# Substitutions in a nanobody against a cold-shock DNA-binding domain protein

The target is a cold-shock DNA-binding domain protein from Actinomycetaceae.

Target sequence: MPTGKVKFFDEKKGFGFIAGDDGAEVYFAASALPVGARVRAGTRVEFGVAETRRGPQALTVTPKAKVESLARKNRRKPEAMVPIVEDLIKILDKSSTQLRRGRYPDGGHRIAAALRALADDFDA

Starting nanobody, numbered sequentially along the chain: QLQLVESGGGLVQAGGSMRLSCAASRNVDDLLMGWHRQAPGKQRELVAKIFVGTIEYADSVKGRFTISRDNTKNTVYLQMNSLKVEDTAVYYCAALDFPELKYYWGQGTQVTVSS

Co-folded model of the target and the binder:
Amino acid sequence: MPTGKVKFFDEKKGFGFIAGDDGAEVYFAASALPVGARVRAGTRVEFGVAETRRGPQALTVTPKAKVESLARKNRRKPEAMVPIVEDLIKILDKSSTQLRRGRYPDGGHRIAAALRALADDFDA
Amino acid sequence: QLQLVESGGGLVQAGGSMRLSCAASRNVDDLLMGWHRQAPGKQRELVAKIFVGTIEYADSVKGRFTISRDNTKNTVYLQMNSLKVEDTAVYYCAALDFPELKYYWGQGTQVTVSS
Repeated sequence: MPTGKVKFFDEKKGFGFIAGDDGAEVYFAASALPVGARVRAGTRVEFGVAETRRGPQALTVTPKAKVESLARKNRRKPEAMVPIVEDLIKILDKSSTQLRRGRYPDGGHRIAAALRALADDFDA
Repeated sequence: QLQLVESGGGLVQAGGSMRLSCAASRNVDDLLMGWHRQAPGKQRELVAKIFVGTIEYADSVKGRFTISRDNTKNTVYLQMNSLKVEDTAVYYCAALDFPELKYYWGQGTQVTVSS
């Protein structure tokens, strides 16, 4: 399904436009939204396009949920992350030396697990 | 989840030696293990860390202290030689569990070096 951002939505008139990631602007009526959904300029959406007599129109517009809010609440506090990040930097620095000598560092899968956990917290 | 218990501290004369032990409640092979210390009125500072085959020492203890581990006993050691009065502190065992990205700390053991 195409994706894009709501360019604007006029709640009183019940319509808006989507700026598609491909550069197209696509009209949608409020009826294309899920019941109770709210959108505004900048809301990311997935949408289904149909051809109508007046050109392309989004008949379904689904806001991308803010699933990241639970992940944000579960993130480690920045203060607690500082010493962990500092230790990982030191480990990676020593790993660079080992790589220059043609060897991967011992404990690589543990390092990988830490990097994945860190990425999840950063991207939340 | 992970418990660390230090032992081996006490009173020692300057120039003497002492070995600290840190018993862990589970396997320590893949953990970043270390020793930190805190002297009265000062901030806690790193003494030594060990991860797999990589070891780091604070400059103030290089050549005098040796960190090691015995994975069959889930224990990390700090051998302290040529002790100085400035080494007087509470010594803490620490472990970083990478999957959890969490540091664990022991209760500490007092080391007192008399002149």

Every structure and outcome described here is a computational prediction, not a measurement.

## Trial 1: D29E

Q: The binder's Asp29, in CDR1, has no steady contact with the target. What does lengthening it to glutamate do?

A: The variant scores level with the starting design, which remains the running best. Glu29 finds no lasting partner either.

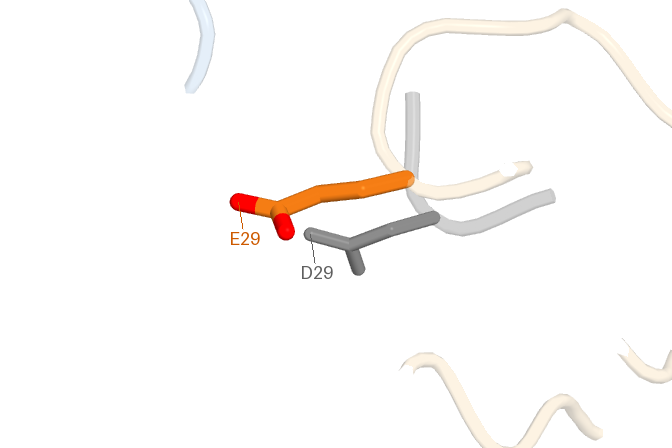
D29E, with the old side chain gray and the new one orange; target residues, blue in close-ups, are too distant to appear. Each close-up shows one of several predicted models, with close polar atoms joined by dashes; some don't hold up in repeat predictions, and the text doesn't count them.

## Trial 2: E56I

Q: Glu56 in CDR2 forms a salt bridge with the target's Lys90. How does isoleucine fare there?

A: It scores above the running best, and E56I is carried forward. Ile56 rests against the target's Lys90 and Lys94. Lysine has a long hydrocarbon stem beneath its charge, which probably suits a nonpolar neighbor.

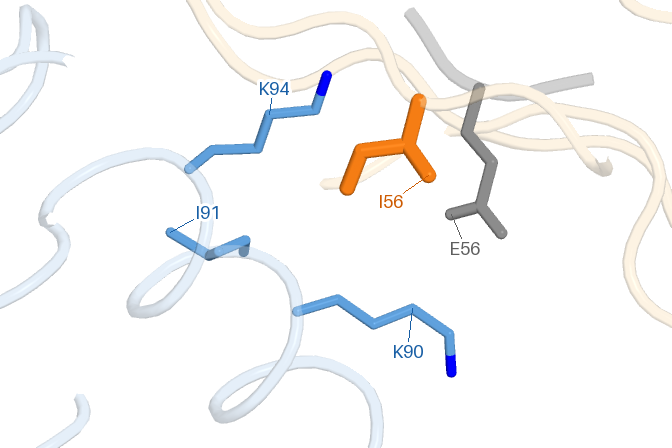
E56I beside the target's Lys90, Ile91 and Lys94.

## Trial 3: F51E+I56D+E100D

Q: In CDR2, Phe51 touches the target's Ile91 and Arg110, and Ile56 its Lys90 and Lys94. In CDR3, the Glu100 backbone hydrogen-bonds to the target's Arg76. What if they become glutamate, aspartate and aspartate, respectively?

A: This variant scores far below the running best and is dropped. It cannot be placed reliably on the target. Charging two hydrophobic contact residues is a plausible cause, though no single substitution can be blamed.

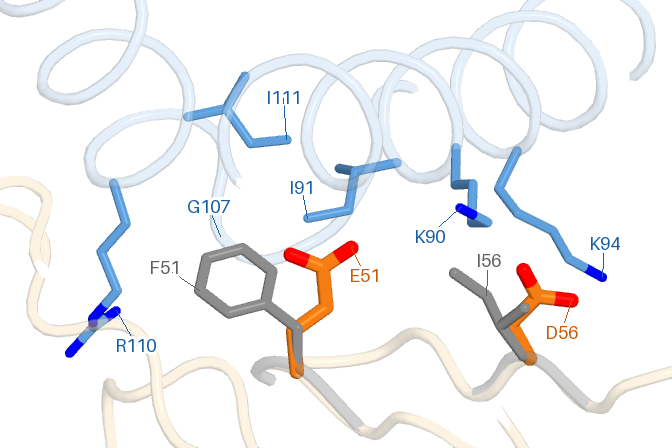
F51E and I56D laid onto the earlier design's pose, near the target's Lys90, Ile91, Lys94 and Arg110.

## Trial 4: D30N

Q: Asp30 in CDR1 lies against the target's Arg110 and forms a salt bridge with it. What happens with neutral asparagine?

A: The two designs score about the same, so Asp30 stays. Asn30 still touches the arginine without the salt bridge, suggesting that this charge pair adds little.

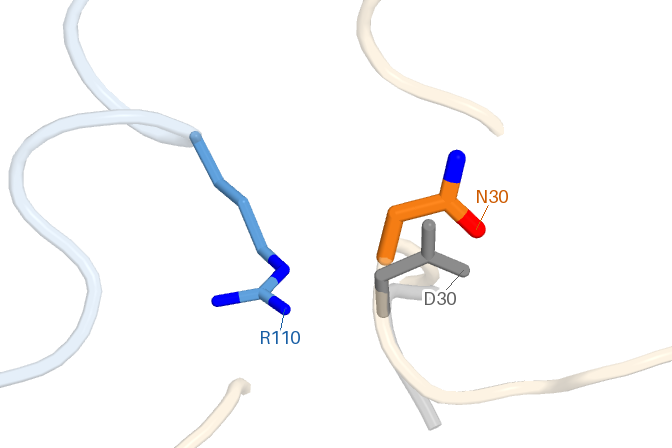
D30N next to the target's Arg110.

## Trial 5: P99E

Q: Pro99 in CDR3 only grazes the target's Ala113 and Ala117. How does glutamate compare?

A: P99E scores above the running best and is kept. Glu99 has no steady target contact, but the binder's Phe51, Phe98 and Leu101 newly reach the target's Ile111, Ile84 and Asp121, respectively, while some other contacts lapse. Removing the rigid proline may let the loop settle differently.

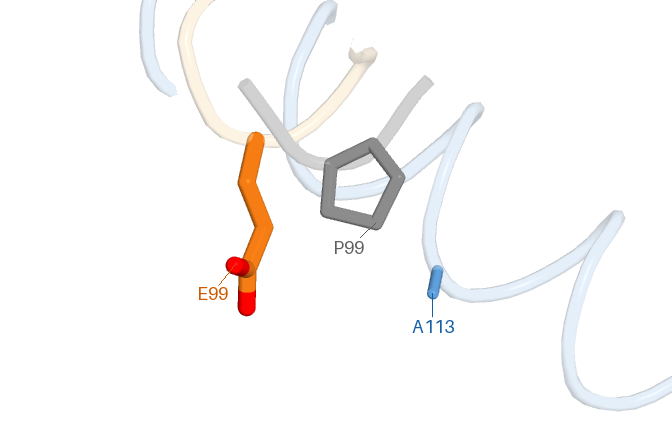
P99E with the target's Ala113.

## Trial 6: V52D

Q: Val52 in CDR2 leans on the target's Arg110. What comes of placing aspartate here?

A: The result scores below the running best, and valine stays. Asp52 gains a salt bridge to that arginine and a hydrogen bond to the target's Gly107 backbone. However, the binder's Leu32 and Phe51 both lose the target's Ile91, and the new polar bonds may not repay that hydrophobic packing.

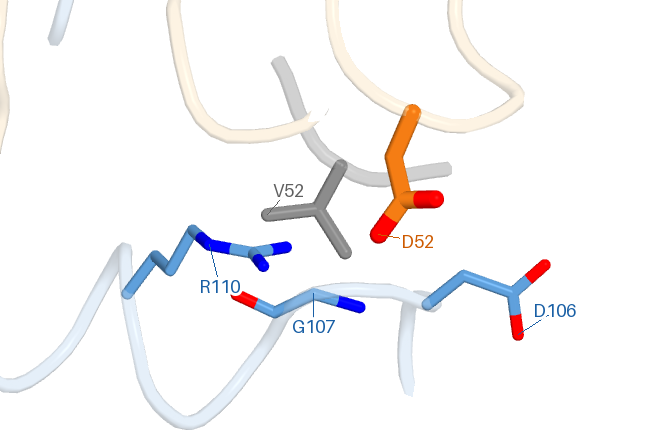
V52D among the target's Asp106, Gly107 and Arg110.

## Trial 7: F51V

Q: Phe51 in CDR2 contacts the target's Ile91, Arg110 and Ile111. How does valine, also hydrophobic, perform?

A: It scores far below the running best and is rejected. No dependable model of the complex emerges. Valine is probably too short to span the two target helices that the ring touches.

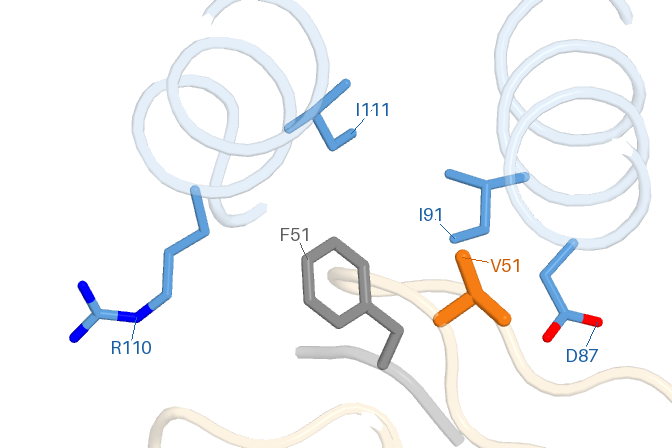
F51V superimposed on the earlier design's pose, with the target's Asp87, Ile91, Arg110 and Ile111.

## Trial 8: F51W

Q: What if the same binder residue, Phe51, set against the target's Ile91, Arg110 and Ile111, becomes tryptophan?

A: The variant scores on a par with the running best, which keeps phenylalanine. Trp51 meets the same partners, so either aromatic ring appears to supply the necessary reach.

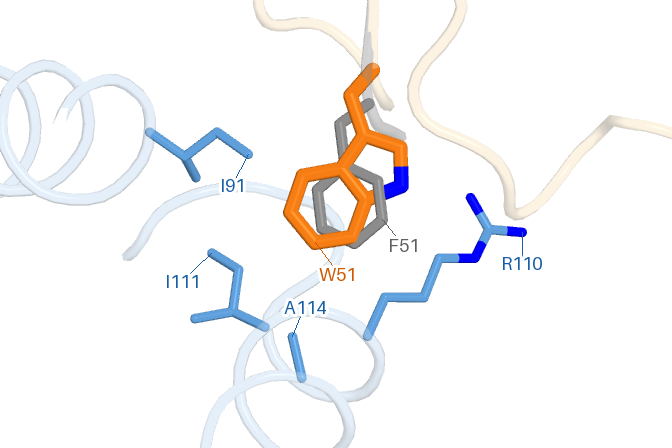
F51W facing the target's Ile91, Arg110, Ile111 and Ala114.

## Trial 9: F98V

Q: Phe98 in CDR3 nestles among the target's Ile84, Leu88, Ile91 and Ala114. What is the effect of valine?

A: F98V scores far below the running best and is discarded. The prediction gives no trustworthy placement for the nanobody. A small side chain likely leaves much of this hydrophobic patch uncovered.

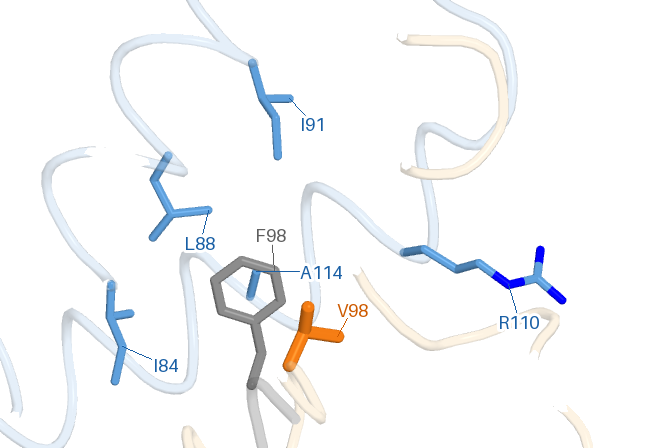
F98V with the target's Ile84, Leu88, Ile91, Arg110 and Ala114.

## Trial 10: Y103R

Q: Tyr103 in CDR3 lies against the target's Pro83 and Ile84 and hydrogen-bonds to its Asp87. How does arginine do?

A: Arginine scores below the running best, so tyrosine remains. Arg103 forms a salt bridge with the target's Asp87 but gives up the ring's packing, which seems to be worth more.

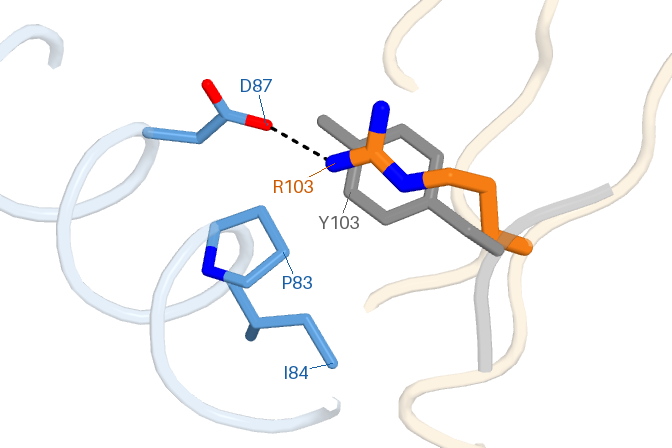
Y103R beside the target's Pro83, Ile84 and Asp87.

## Trial 11: F98D

Q: The binder's Phe98 touches the target's Ile84, Leu88, Ile91 and Ala114. What follows when it becomes aspartate?

A: The design scores far below the running best and is set aside. Its position on the target is unresolved. Aspartate removes the ring and would put a charge among nonpolar groups, both probably costly.

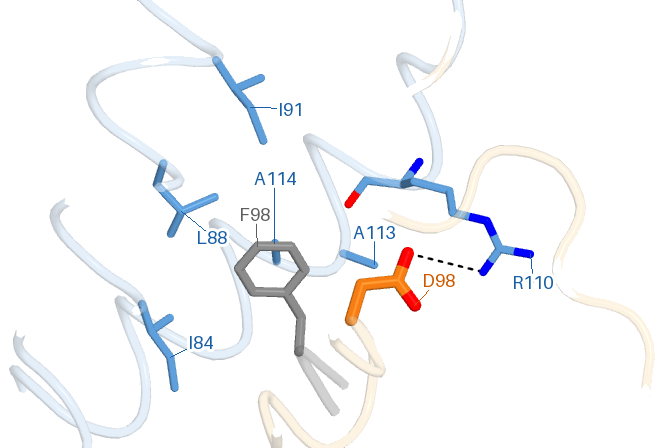
F98D near the target's Ile84, Leu88, Ile91 and Ala114.

## Trial 12: L96P

Q: Leu96 in CDR3 contacts the target's Ile84 and Asp87. Where does proline leave the design?

A: It scores below the running best, and proline is not adopted. Pro96 merely brushes those residues, and the binder's Tyr103 also loses the target's Ile84. Proline restricts the backbone and lacks an amide hydrogen, so it may distort the base of the loop.

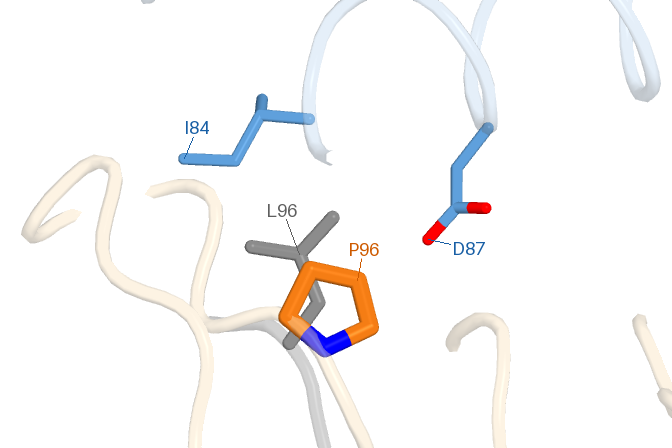
L96P opposite the target's Ile84 and Asp87.

## Trial 13: L96S

Q: Suppose the binder's Leu96, touching the target's Ile84 and Asp87, becomes serine. What happens?

A: Serine scores above the running best, and L96S is carried forward. Ser96 touches and hydrogen-bonds to the target's Asp87, while the binder's Tyr103 loses its own bond to that residue. A small hydroxyl group plausibly suits the carboxylate better than leucine does, and offers a bond that proline cannot.

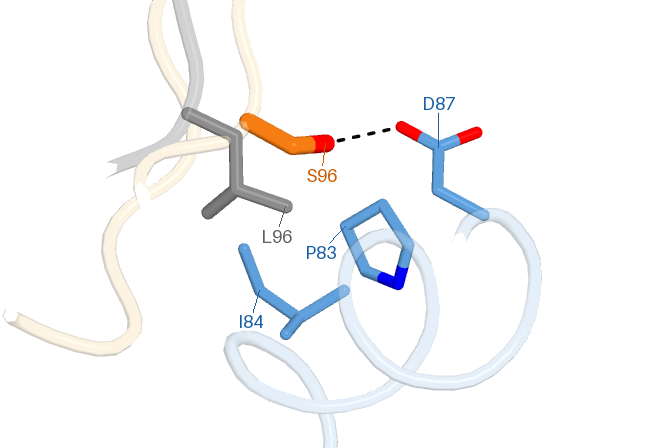
L96S with the target's Pro83, Ile84 and Asp87.

## Trial 14: D29E+F51W+K102R

Q: The binder's Asp29 now hydrogen-bonds through its backbone to the target's Arg110. Phe51 in CDR2 touches the target's Ile91 and Arg110, and Lys102 in CDR3 lies against its like-charged Arg76. How do glutamate, tryptophan and arginine fare in these respective places?

A: Together they score above the running best, and all three are kept. Trp51 adds contact with the target's Ile111, while Glu29 and Arg102 preserve their predecessors' interactions. The larger ring may help, but D29E and F51W were each neutral in earlier designs and K102R is untested alone, so the credit cannot be assigned.

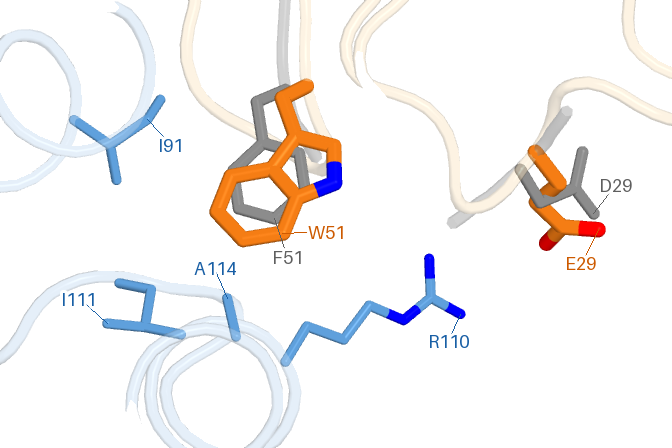
F51W and D29E with the target's Ile91, Arg110, Ile111 and Ala114.

## Trial 15: G53D

Q: Gly53 in CDR2 has no consistent partner on the target. What does aspartate change?

A: The variant scores about even with the running best, so glycine stays. Asp53 touches the target's Asp106, but repulsion between the two acids may cancel any benefit.

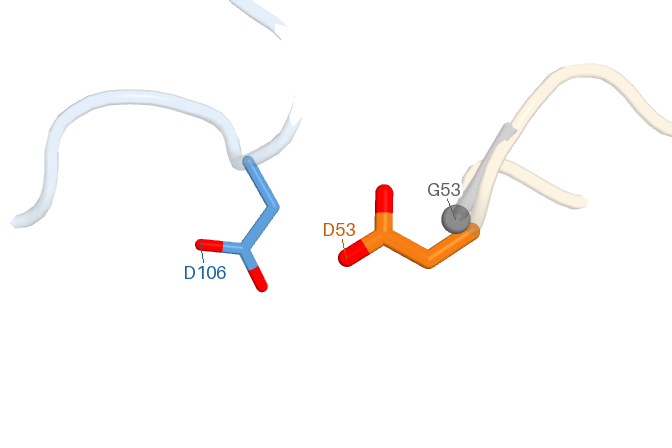
G53D next to the target's Asp106.

## Trial 16: L32Y

Q: Leu32 in CDR1 sits against the target's Asp87 and Ile91. How does tyrosine compare?

A: L32Y scores below the running best and is dropped. Tyr32 keeps both partners, and the binder's Phe98 regains the target's Ile91. However, Lys49 and Thr54 in CDR2 lose the target's Lys90 and Ile91, respectively, so the bulkier ring may nudge that loop away.

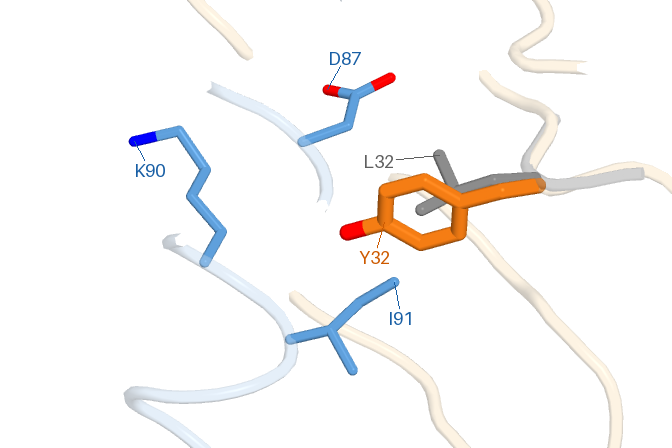
L32Y near the target's Asp87, Lys90 and Ile91.

## Trial 17: E29D+S96E+R102G

Q: The binder's Glu29 backbone bonds to the target's Arg110, the binder's Ser96 bonds to the target's Asp87, and Arg102 in CDR3 touches the target's Arg76. What if they become aspartate, glutamate and glycine, respectively?

A: The combination scores far below the running best, and none of it is kept. Asp29 and Gly102 scarcely reach the target, while Glu96 presses on the target's Ile84 and Asp87, setting acid against acid. That repulsion is a likely contributor, though its effect cannot be separated from the lost contacts.

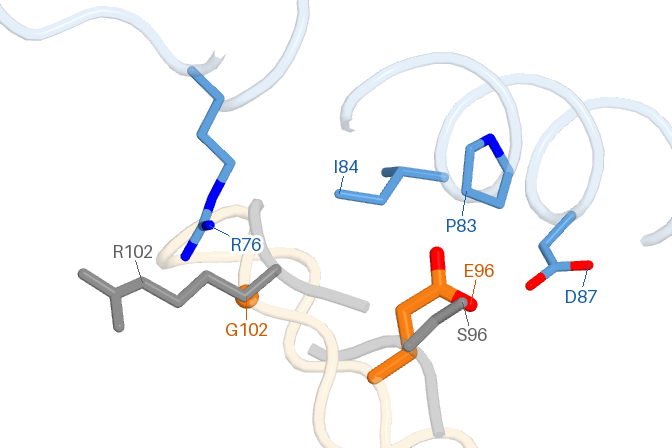
S96E and R102G with the target's Arg76, Pro83, Ile84 and Asp87.

## Trial 18: F98V

Q: Phe98 in CDR3 now contacts the target's Ile84, Asp87, Leu88 and Ala114. How does valine fare in this setting?

A: It again scores far below the running best, and phenylalanine stays. Val98 retains only the target's Leu88 and Ala114, which supports the idea that this position needs size as well as hydrophobicity.

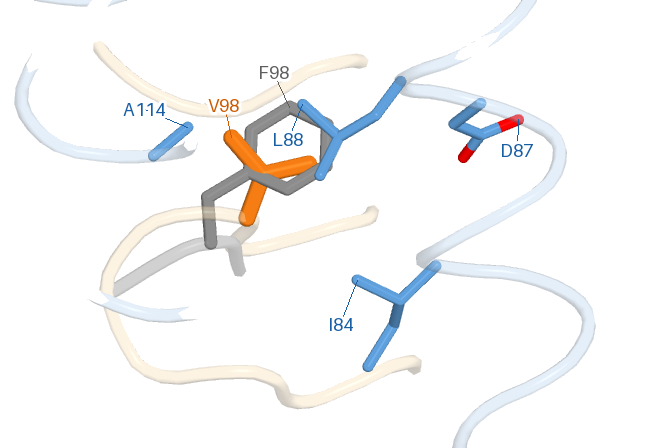
F98V among the target's Ile84, Asp87, Leu88 and Ala114.

## The resulting design: D29E+F51W+E56I+L96S+P99E+K102R

The overall best is the design from trial 14. It scores far above the starting nanobody, and its interface is predicted with moderate confidence.

Final sequence: QLQLVESGGGLVQAGGSMRLSCAASRNVEDLLMGWHRQAPGKQRELVAKIWVGTIIYADSVKGRFTISRDNTKNTVYLQMNSLKVEDTAVYYCAASDFEELRYYWGQGTQVTVSS

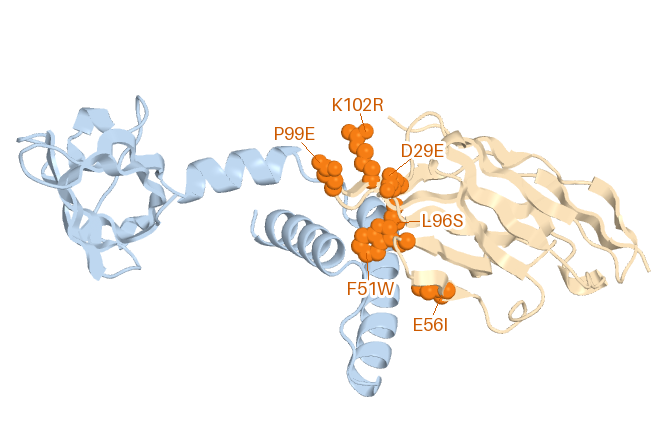
The whole final complex, with the target pale blue, the binder pale orange and side chains that differ from the start as orange spheres.

## What this target wants from a binder

The predictions favor large aromatic side chains at binder positions 51 and 98. Phenylalanine or tryptophan at 51 covers the target's Ile91, Arg110 and Ile111, while phenylalanine at 98 covers its Ile84, Leu88 and Ala114. Valine at either position, or aspartate at 98, is expected to weaken binding greatly.

Around that core, the models prefer isoleucine at binder position 56 against the target's Lys90, serine at 96 bonding to its Asp87, and tyrosine at 103 over its Pro83 and Ile84. They also favor glutamate over proline at binder position 99, apparently for indirect reasons. The single substitutions at 29, 30 and 53 matter little.

The predictions disfavor tyrosine at binder position 32, proline at 96 and, less certainly, an acid facing the target's Asp87. They also argue against trading nonpolar packing for a salt bridge, as happens with aspartate at binder position 52 and arginine at 103.